# A nanobody against a GIY-YIG nuclease family protein

Target, a GIY-YIG nuclease family protein from Eubacteriales: MADKETKKQLISAYKERARTQAGGVYLIRNKENGRIFLDDAPDISAAENRFCFAQQTGSCVNIRLGKDWARYGGGAFEFEALETIDKNEDQTAAEFRDDLDVLKNMWLEKYDPAVLY

Starting binder, a nanobody (VHH): QVQLQESGGGLVQPGGSLRLSCAASGRTDGALSRSWFRQAPGKEREFVATASRSSRVLFYADSVQGRFTVSRDNAKNTVYLQMNSLKPEDTAVYYCAIRILLDDGTTETYWGQGTQVTVSS

Structure prediction before any mutation:
């Protein structure tokens, strides 16, 4: 009895974590010049946390932003999640990264290449 | 080595439909996304549509959204492009492409030879 209930609880917790972890596409916008850095992530919340930490510490979040981060400061930048997609339980990591790559390319086509970092 | 064979091109009147197919053969173990591109005379090759391996993400150029549908049958290693409501500006050589995950973790893109689509009255 206890072993079956414990297994059910572990399975439910695993499924809940999988449902709440979303990948997707995000951008980081430089408010001073309107340029954007667009990328995908398997965990959007983790990407946002990394960005916020970079702003707090003064460290640049990504090497492509380095020159403008130094010039304008991290406070000139803002993070925006554009679209999220959950990983299915039956997807491999490689299949999920392929979904993310295609989704990222879809979003990239919406922007003038001249404004991309 | 991966080889791609497009088929289904031809001459069609405006408003008509065509269905393109692209079969992949050879070393397709690492196959990922499948895509369609096109090139009109005197223009650069432009993106048309992509289907991710899972087919959960389908992406279209704005110029074909709502008229073209990409789909794939992974068991047959084949990607399709259903083209409806065709316009003269859709006239081009259509190329399929496949992205392959290599053993070293990098990816490589292979291209077909193309199939001509001509939309003319």
């Amino acid at each position: 009895m206890a072993d079956k209930e414990t297994k059910k609880q572990l399975i439910s917790a695993y499924k809940e974590r999988a449902r709440t972890q979303a990948g997707g596409v995000y951008l980081i916008r430089n408010k001073e010049n309107g340029r954007i850095f667009l990328d995908d992530a398997p965990d959007i919340s983790a990407a946002e946390n990394r960005f916020c930490f970079a702003q707090q510490t003064g460290s640049c979040v990504n090497i492509r932003l380095g020159k403008d981060w130094a010039r304008y400061g991290g406070g000139a930048f803002e993070f925006e999640a554009l679209e999220t997609i959950d990983k299915n339980e039956d997807q491999t990591a490689a299949e999920f990264r392929d979904d993310l790559d295609v989704l990222k390319n879809m979003w990239l086509e919406k922007y003038d290449p001249a404004v991309l970092y | 080595q991966v080889q791609l064979q497009e088929s289904g091109g031809g001459l069609v009147q405006p408003g008509g439909s065509l269905r393109l197919s692209c079969a992949a053969s050879g070393r397709t173990d690492g196959a990922l996304s499948r895509s369609w591109f096109r090139q009109a005379p005197g223009k650069e090759r432009e993106f048309v549509a992509t289907a991710s391996r899972s087919s959960r993400v389908l992406f279209y150029a704005d110029s074909v959204q709502g008229r073209f549908t990409v789909s794939r049958d992974n068991a047959k290693n084949t990607v399709y492009l259903q083209m409806n409501s065709l316009k003269p500006e859709d006239t081009a050589v259509y190329y399929c492409a496949i992205r392959i995950l290599l053993d070293d973790g990098t990816t490589e893109t292979y291209w077909g030879q193309g199939t001509q689509v001509t939309v003319s009255s």

The site was mainly a helical stretch of the target from Ala94 to Glu109, where acidic residues lay beside the hydrophobic Val102, Leu103 and Met106. Strand residue Ile85 and loop residues Asp86, Asn88 and Gln91 flanked it.

All structures were generated by a model, and their effects on binding were predicted, not measured. Residues are numbered sequentially along each chain, without an antibody numbering scheme. Each step edited the binder and was compared with the reference, the best design up to then.

## The binder's loops along the helix

Step 1 changed leucine 32 to glycine, arginine 53 to proline and phenylalanine 59 to glycine. Leu32 had rested against the target's Asp98, and Phe59 against Asn105, Met106 and Glu109. Arg53 had formed a salt bridge with Glu95 and a backbone hydrogen bond to Asp98. The result was a predicted loss, and the variant could not be placed reliably. The glycines probably gave up useful surface, and proline cannot donate a backbone hydrogen bond.

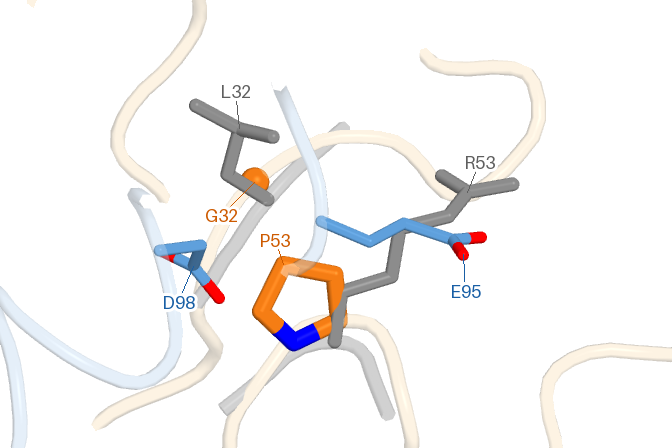
Arginine 53 to proline and leucine 32 to glycine, overlaid on the earlier pose near Glu95 and Asp98, with old side chains gray, new ones orange and target residues blue. Only one of the repeated predictions is pictured each time, with dashes for its possible hydrogen bonds; the text follows the consensus of the predictions, so the two can differ.

Step 2 changed leucine 32 to histidine, threonine 50 to methionine and phenylalanine 59 to tyrosine. The old residues had touched the target's Asp98, Val102 and the patch around Met106, respectively. A large predicted loss followed, with no dependable pose. Crowding or added polarity may have been responsible, but no edit could be singled out.

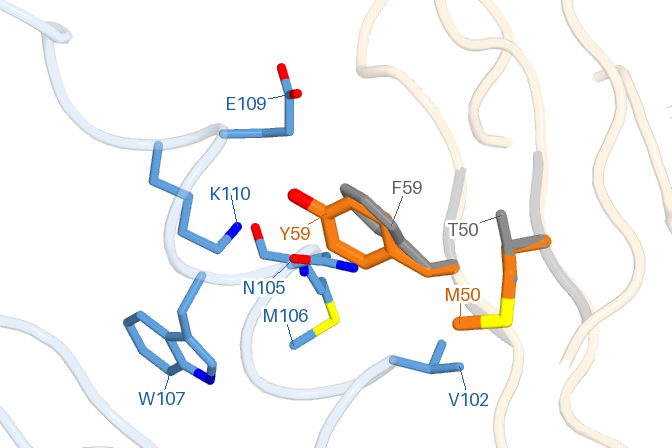
Phenylalanine 59 to tyrosine and threonine 50 to methionine, overlaid on the earlier pose near Val102, Met106 and Glu109.

Step 3 changed aspartate 104 to serine, at a CDR3 position without lasting target contact. Predicted binding was essentially unchanged, and the reference stayed. Serine made no lasting contact either, suggesting that the position lay outside the interface.

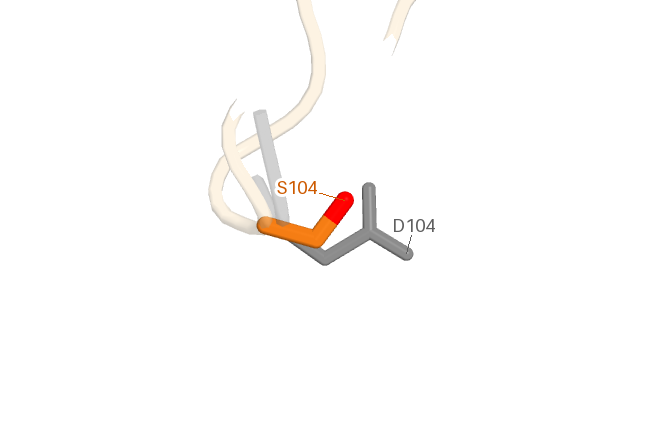
Aspartate 104 to serine, with no target residue near enough to draw.

Step 4 changed serine 33 to alanine and arginine 53 to alanine. Both had hydrogen-bonded through the backbone to the target's Asp98, and Arg53 had also paired with Glu95. This brought a predicted gain and became the reference. The backbone bonds survived, and Ala53 nestled against Glu95 and Asp98. The binder's Leu32 now reached Glu95, and Ser54 added a backbone bond to Asp99. Smaller side chains may have let the loops settle closer, making the salt bridge dispensable.

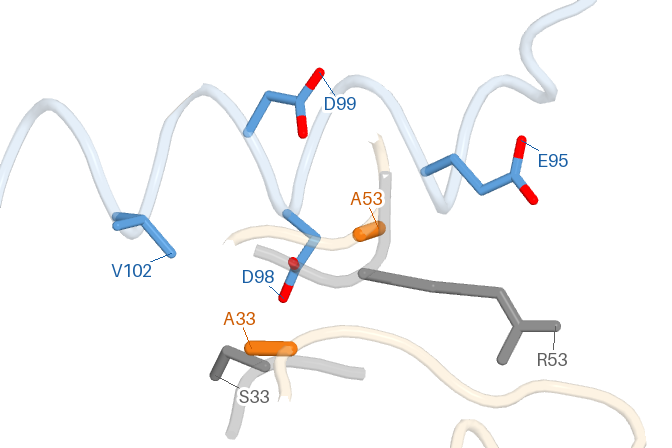
Arginine 53 to alanine and serine 33 to alanine, with Glu95, Asp98, Asp99 and Val102.

## The hydrophobic patch and its charged neighbors

Step 5 changed arginine 56 to lysine, valine 57 to methionine and arginine 99 to histidine. Arg56 had touched the target's Ile85 and hydrogen-bonded to Asn88 and the Asp86 backbone. Val57 had covered Asp99, Val102 and Leu103, while Arg99 had formed salt bridges with Asp98 and Asp101. The predicted loss was large, and no trustworthy pose emerged. Lysine offers fewer hydrogen bonds, methionine is longer and histidine is mostly neutral, so each could have contributed.

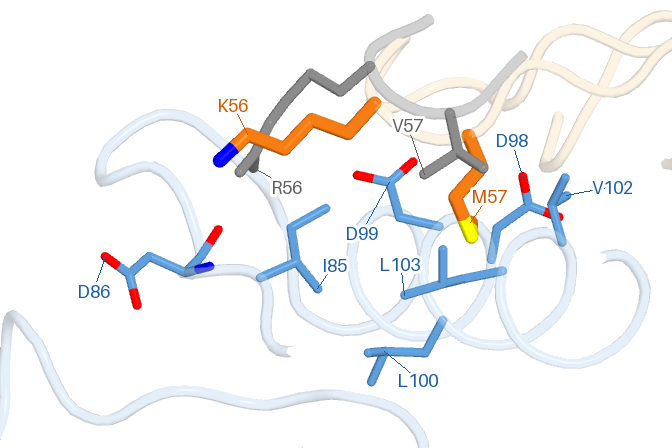
Arginine 56 to lysine and valine 57 to methionine, overlaid on the earlier pose near Ile85, Asp86, Asp99 and Leu103.

Step 6 changed phenylalanine 59 to isoleucine, replacing a ring that had lain against the target's Met106 and Glu109. Alone, this edit gave a predicted loss. Ile59 touched Val102 and Met106 but no longer Glu109. Its shape, branched close to the backbone, perhaps fitted this part of the helix less well.

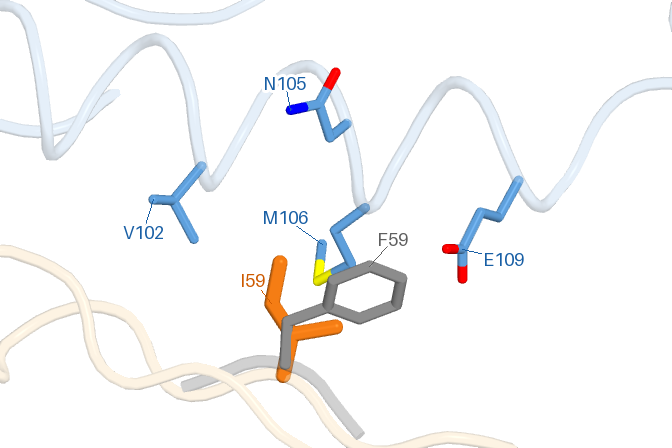
Phenylalanine 59 to isoleucine, with Val102, Asn105, Met106 and Glu109.

Step 7 changed arginine 99 to lysine, where the binder had paired with the target's Asp98 and Asp101. A predicted gain made this the reference. Lys99 kept the same salt bridges, so the contacts did not explain the difference.

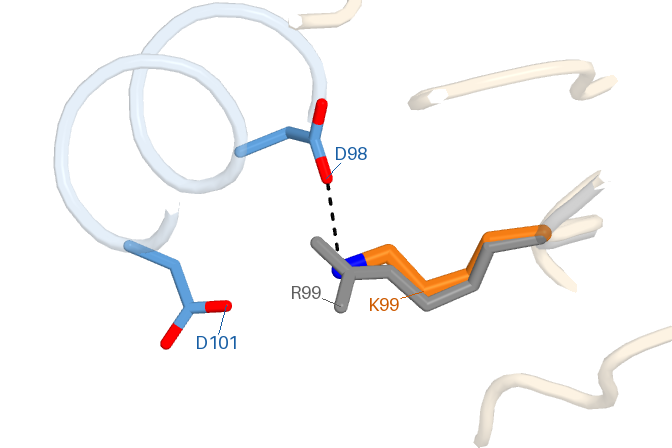
Arginine 99 to lysine, with Asp98 and Asp101.

Step 8 changed arginine 56 to valine and valine 57 to leucine. In this reference, Arg56 had touched the target's Ile85, hydrogen-bonded to Gln91 and the Asp86 backbone, and paired with Asp99. Val57 had covered Asp99, Val102 and Leu103. The pair produced a large predicted loss. Val56 only grazed Asn88, Leu57 traded Val102 and Leu103 for Ile85, and the binder's Phe59 left Asn105. Giving up both the polar network and part of the hydrophobic patch probably accounted for it.

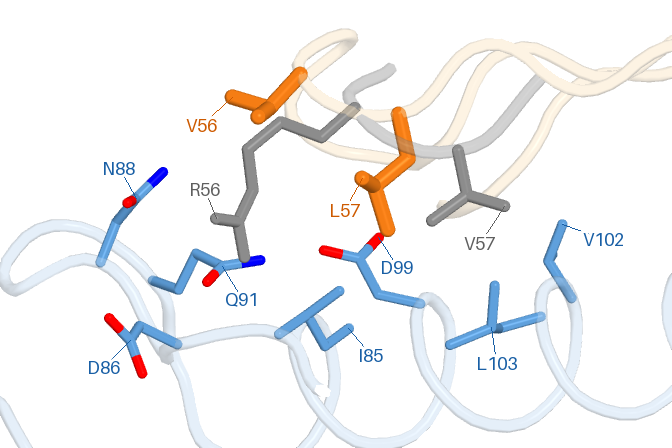
Valine 57 to leucine and arginine 56 to valine, with Ile85, Asp86, Gln91, Asp99, Val102 and Leu103.

Step 9 changed alanine 33 to arginine, valine 57 to isoleucine and phenylalanine 59 to leucine. Ala33 had offered only a backbone bond to the target's Asp98. Val57 had covered Asp99, Val102 and Leu103, and Phe59 had met Asn105, Met106 and Glu109. Together the edits yielded a predicted gain and were carried forward.

Arg33 kept the backbone bond, lay against Asp98 and Val102, and took over the Asp98 and Asp101 salt bridges from Lys99. Ile57 retained valine's contacts, and Leu59 held Asn105 and Met106. Elsewhere, the binder's Leu32 reached Ala94 and Arg56 left Ile85. Arginine's combination of charge and a long stem plausibly suited this spot, although it was not tested alone.

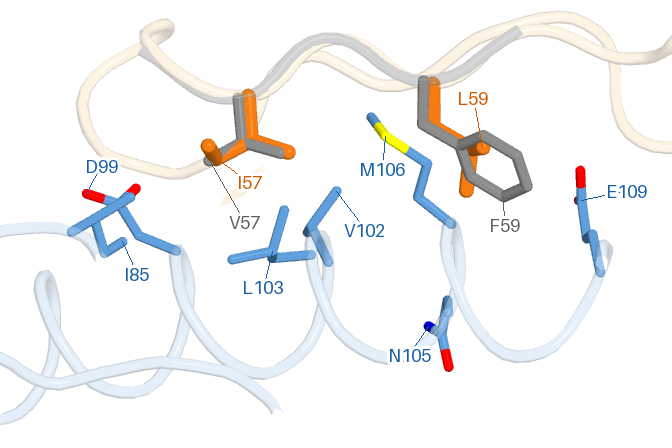
Valine 57 to isoleucine and phenylalanine 59 to leucine, with Val102, Leu103, Asn105 and Met106.

## CDR1 and CDR2 around the target's Asp98 and Asp99

Step 10 changed alanine 31 to lysine, leucine 32 to proline and serine 54 to asparagine. Ala31 had brushed the target's Glu95, Leu32 had covered Ala94, Glu95 and Asp98, and Ser54 had hydrogen-bonded to Asp99. There was a large predicted loss and no reliable placement. Proline may have distorted CDR1, or asparagine may have been too long for serine's place.

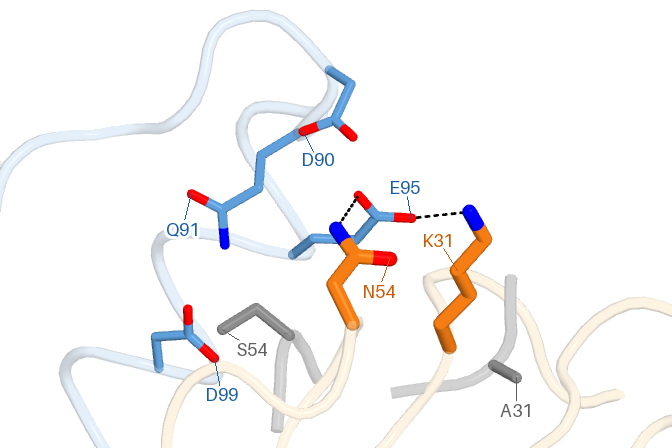
Serine 54 to asparagine and alanine 31 to lysine, with Asp90, Gln91, Glu95 and Asp99.

Step 11 returned isoleucine 57 to valine, where it had touched the target's Asp99, Val102 and Leu103. The prediction hardly moved, and Ile57 stayed. Valine still met Val102 and Leu103, so either residue seemed sufficient. The predicted gain in step 9 therefore probably owed more to position 33, position 59 or both.

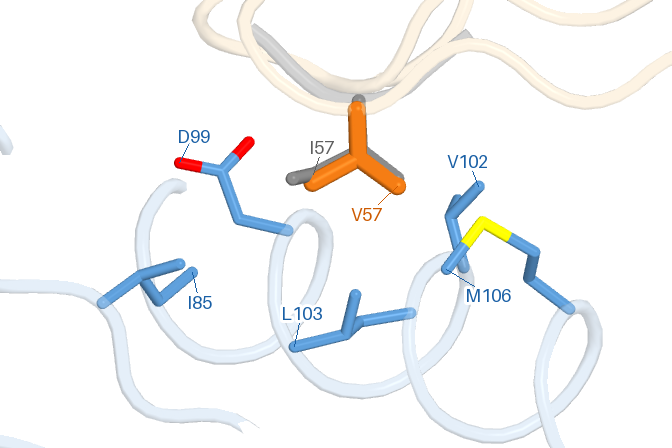
Isoleucine 57 to valine, with Asp99, Val102 and Leu103.

Step 12 changed leucine 32 to arginine, arginine 33 to isoleucine and alanine 53 to glutamine. Leu32 had covered the target's Ala94, Glu95 and Asp98, and Arg33 had paired with Asp98 and Asp101. Ala53 had sat against Glu95 and Asp98, with backbone bonds to Asp98 and Asp99. A large predicted loss resulted, leaving the pose uncertain. Isoleucine cannot form salt bridges, and a positive charge one position away apparently did not compensate.

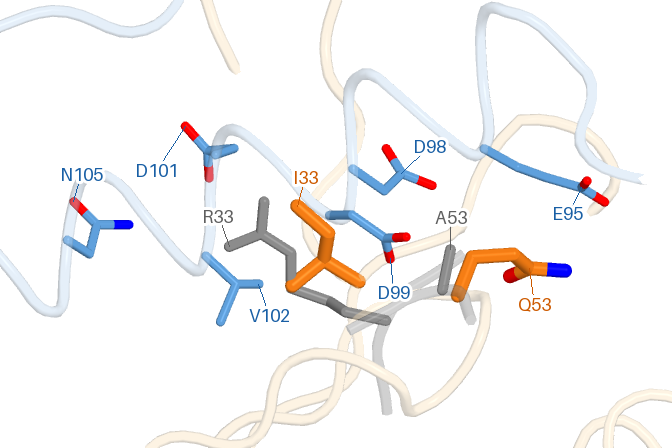
Arginine 33 to isoleucine and alanine 53 to glutamine, with Glu95, Asp98, Asp99 and Asp101.

Step 13 changed serine 52 to histidine and isoleucine 57 to tryptophan. Both had touched the target's Asp99 and Val102, with Ser52 hydrogen-bonding to Asp99 and Ile57 also reaching Leu103. Here the predicted loss was large, and the model found no convincing pose. The rings probably needed more room than this close fit allowed.

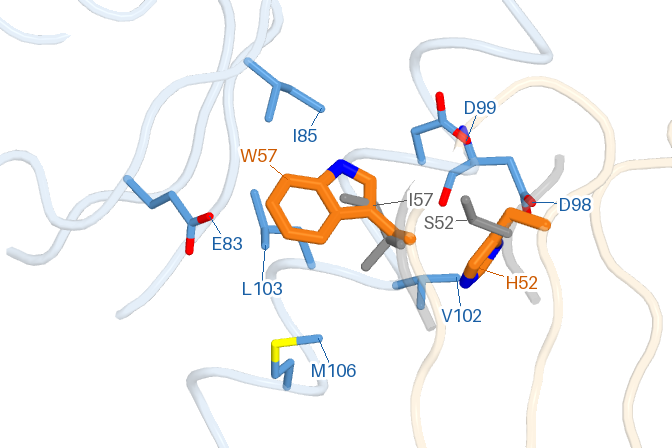
Isoleucine 57 to tryptophan and serine 52 to histidine, overlaid on the earlier pose near Asp99, Val102 and Leu103.

Step 14 changed leucine 32 to asparagine, replacing the side chain that had covered the target's Ala94, Glu95 and Asp98. It led to a predicted loss. Asn32 made no stable contact, although the binder's Ala31 and Leu101 took up those target residues. Backbone bonds from Arg33 to Asp98, and from Ala53 and Ser54 to Asp99, disappeared. Leucine's nonpolar contact thus seemed to help hold both loops in place.

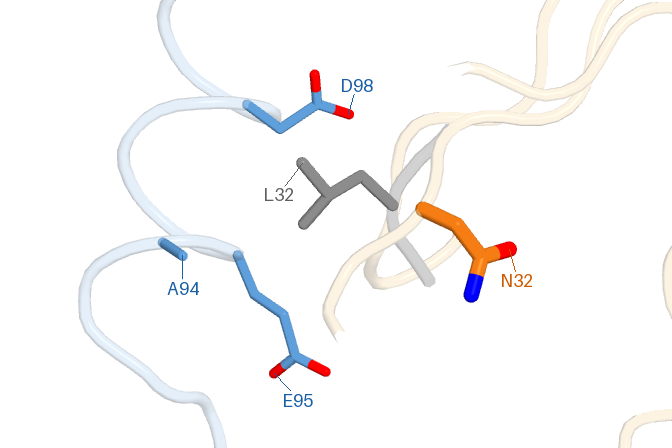
Leucine 32 to asparagine, with Ala94, Glu95 and Asp98.

Step 15 changed alanine 31 to proline, serine 52 to arginine and serine 54 to alanine. Ala31 had only skimmed the target's Glu95, whereas both serines had hydrogen-bonded to Asp99. The variant suffered a large predicted loss and could not be positioned with confidence. Likely causes included the missing hydroxyls and arginine's bulk, despite its complementary charge.

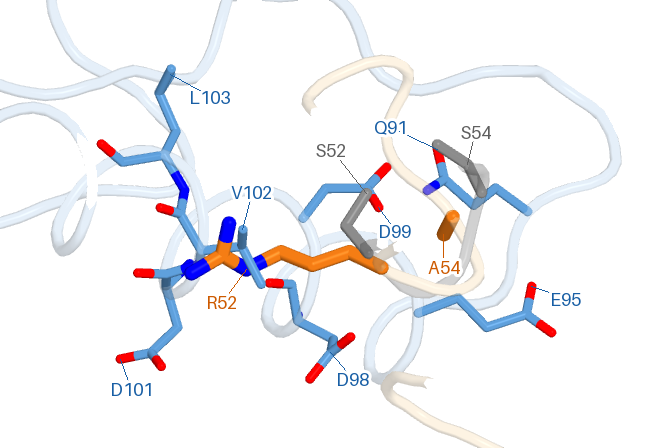
Serine 52 to arginine and serine 54 to alanine, overlaid on the earlier pose near Asp98, Asp99 and Val102.

Step 16 changed serine 54 to aspartate and isoleucine 57 to arginine. Ser54 had hydrogen-bonded to the target's Asp99, and Ile57 had covered Asp99, Val102 and Leu103. The outcome was a predicted loss, with a shifted pose. Asp54 ended up near the like-charged Asp90, while Arg57 touched Ile85, bonded to the Asp86 backbone and paired with Asp99. The binder's Arg33 gained a salt bridge to Asp99 but lost its backbone bond to Asp98 and its pairing with Asp101, and Thr50 left Val102. New contacts, including the binder's Arg56 with Asp90 and Phe47 with Met106, apparently could not offset repulsion and lost hydrophobic cover.

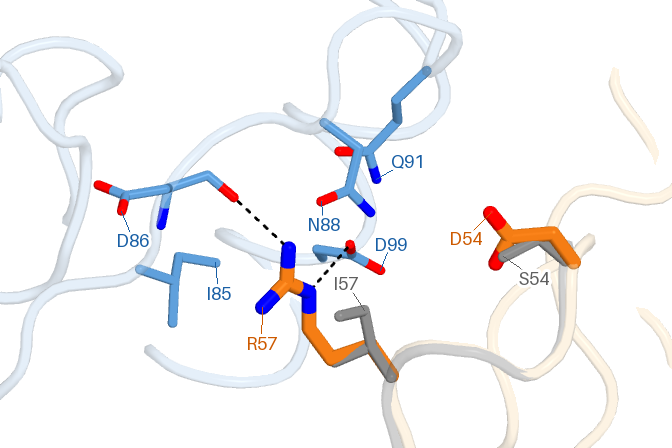
Isoleucine 57 to arginine and serine 54 to aspartate, with the old binder overlaid on the new pose near Ile85, Asp86 and Asp99.

## The whole interface

The best design was the reference from step 9, which differed from the start by Arg33, Ala53, Ile57, Leu59 and Lys99. It showed a large predicted gain over the start, and its interface was modelled with confidence.

Final binder: QVQLQESGGGLVQPGGSLRLSCAASGRTDGALRRSWFRQAPGKEREFVATASASSRILLYADSVQGRFTVSRDNAKNTVYLQMNSLKPEDTAVYYCAIKILLDDGTTETYWGQGTQVTVSS

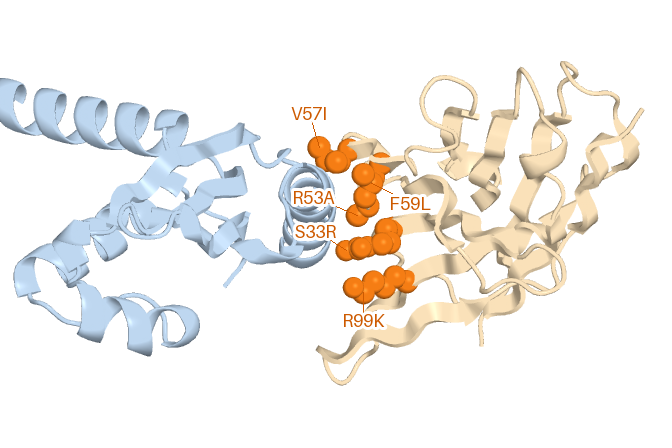
The final complex, with the target pale blue, the binder pale orange and side chains that differ from the start as orange spheres.

The predictions favored a binder centered on the target's Asp98, Asp99 and Val102. They favored positive charge facing Asp98 and Asp101, supplied finally by the binder's Arg33, and an Arg56 reaching Asp99, Gln91 and the Asp86 backbone. Small residues suited binder positions 52 to 54, with serines bonding to Asp99 and Ala53 lying close to the helix. Nonpolar contact came from Leu32 near Ala94 and Glu95, Thr50 at Val102, valine or isoleucine 57 over Val102 and Leu103, and leucine or phenylalanine 59 at Met106.

The predictions argued against asparagine at binder position 32 and isoleucine at 59. With less certainty, because those edits came in groups, they also disfavored prolines in the contacting loops, bulk at 52 or 57, negative charge at 54 and the removal of Arg56.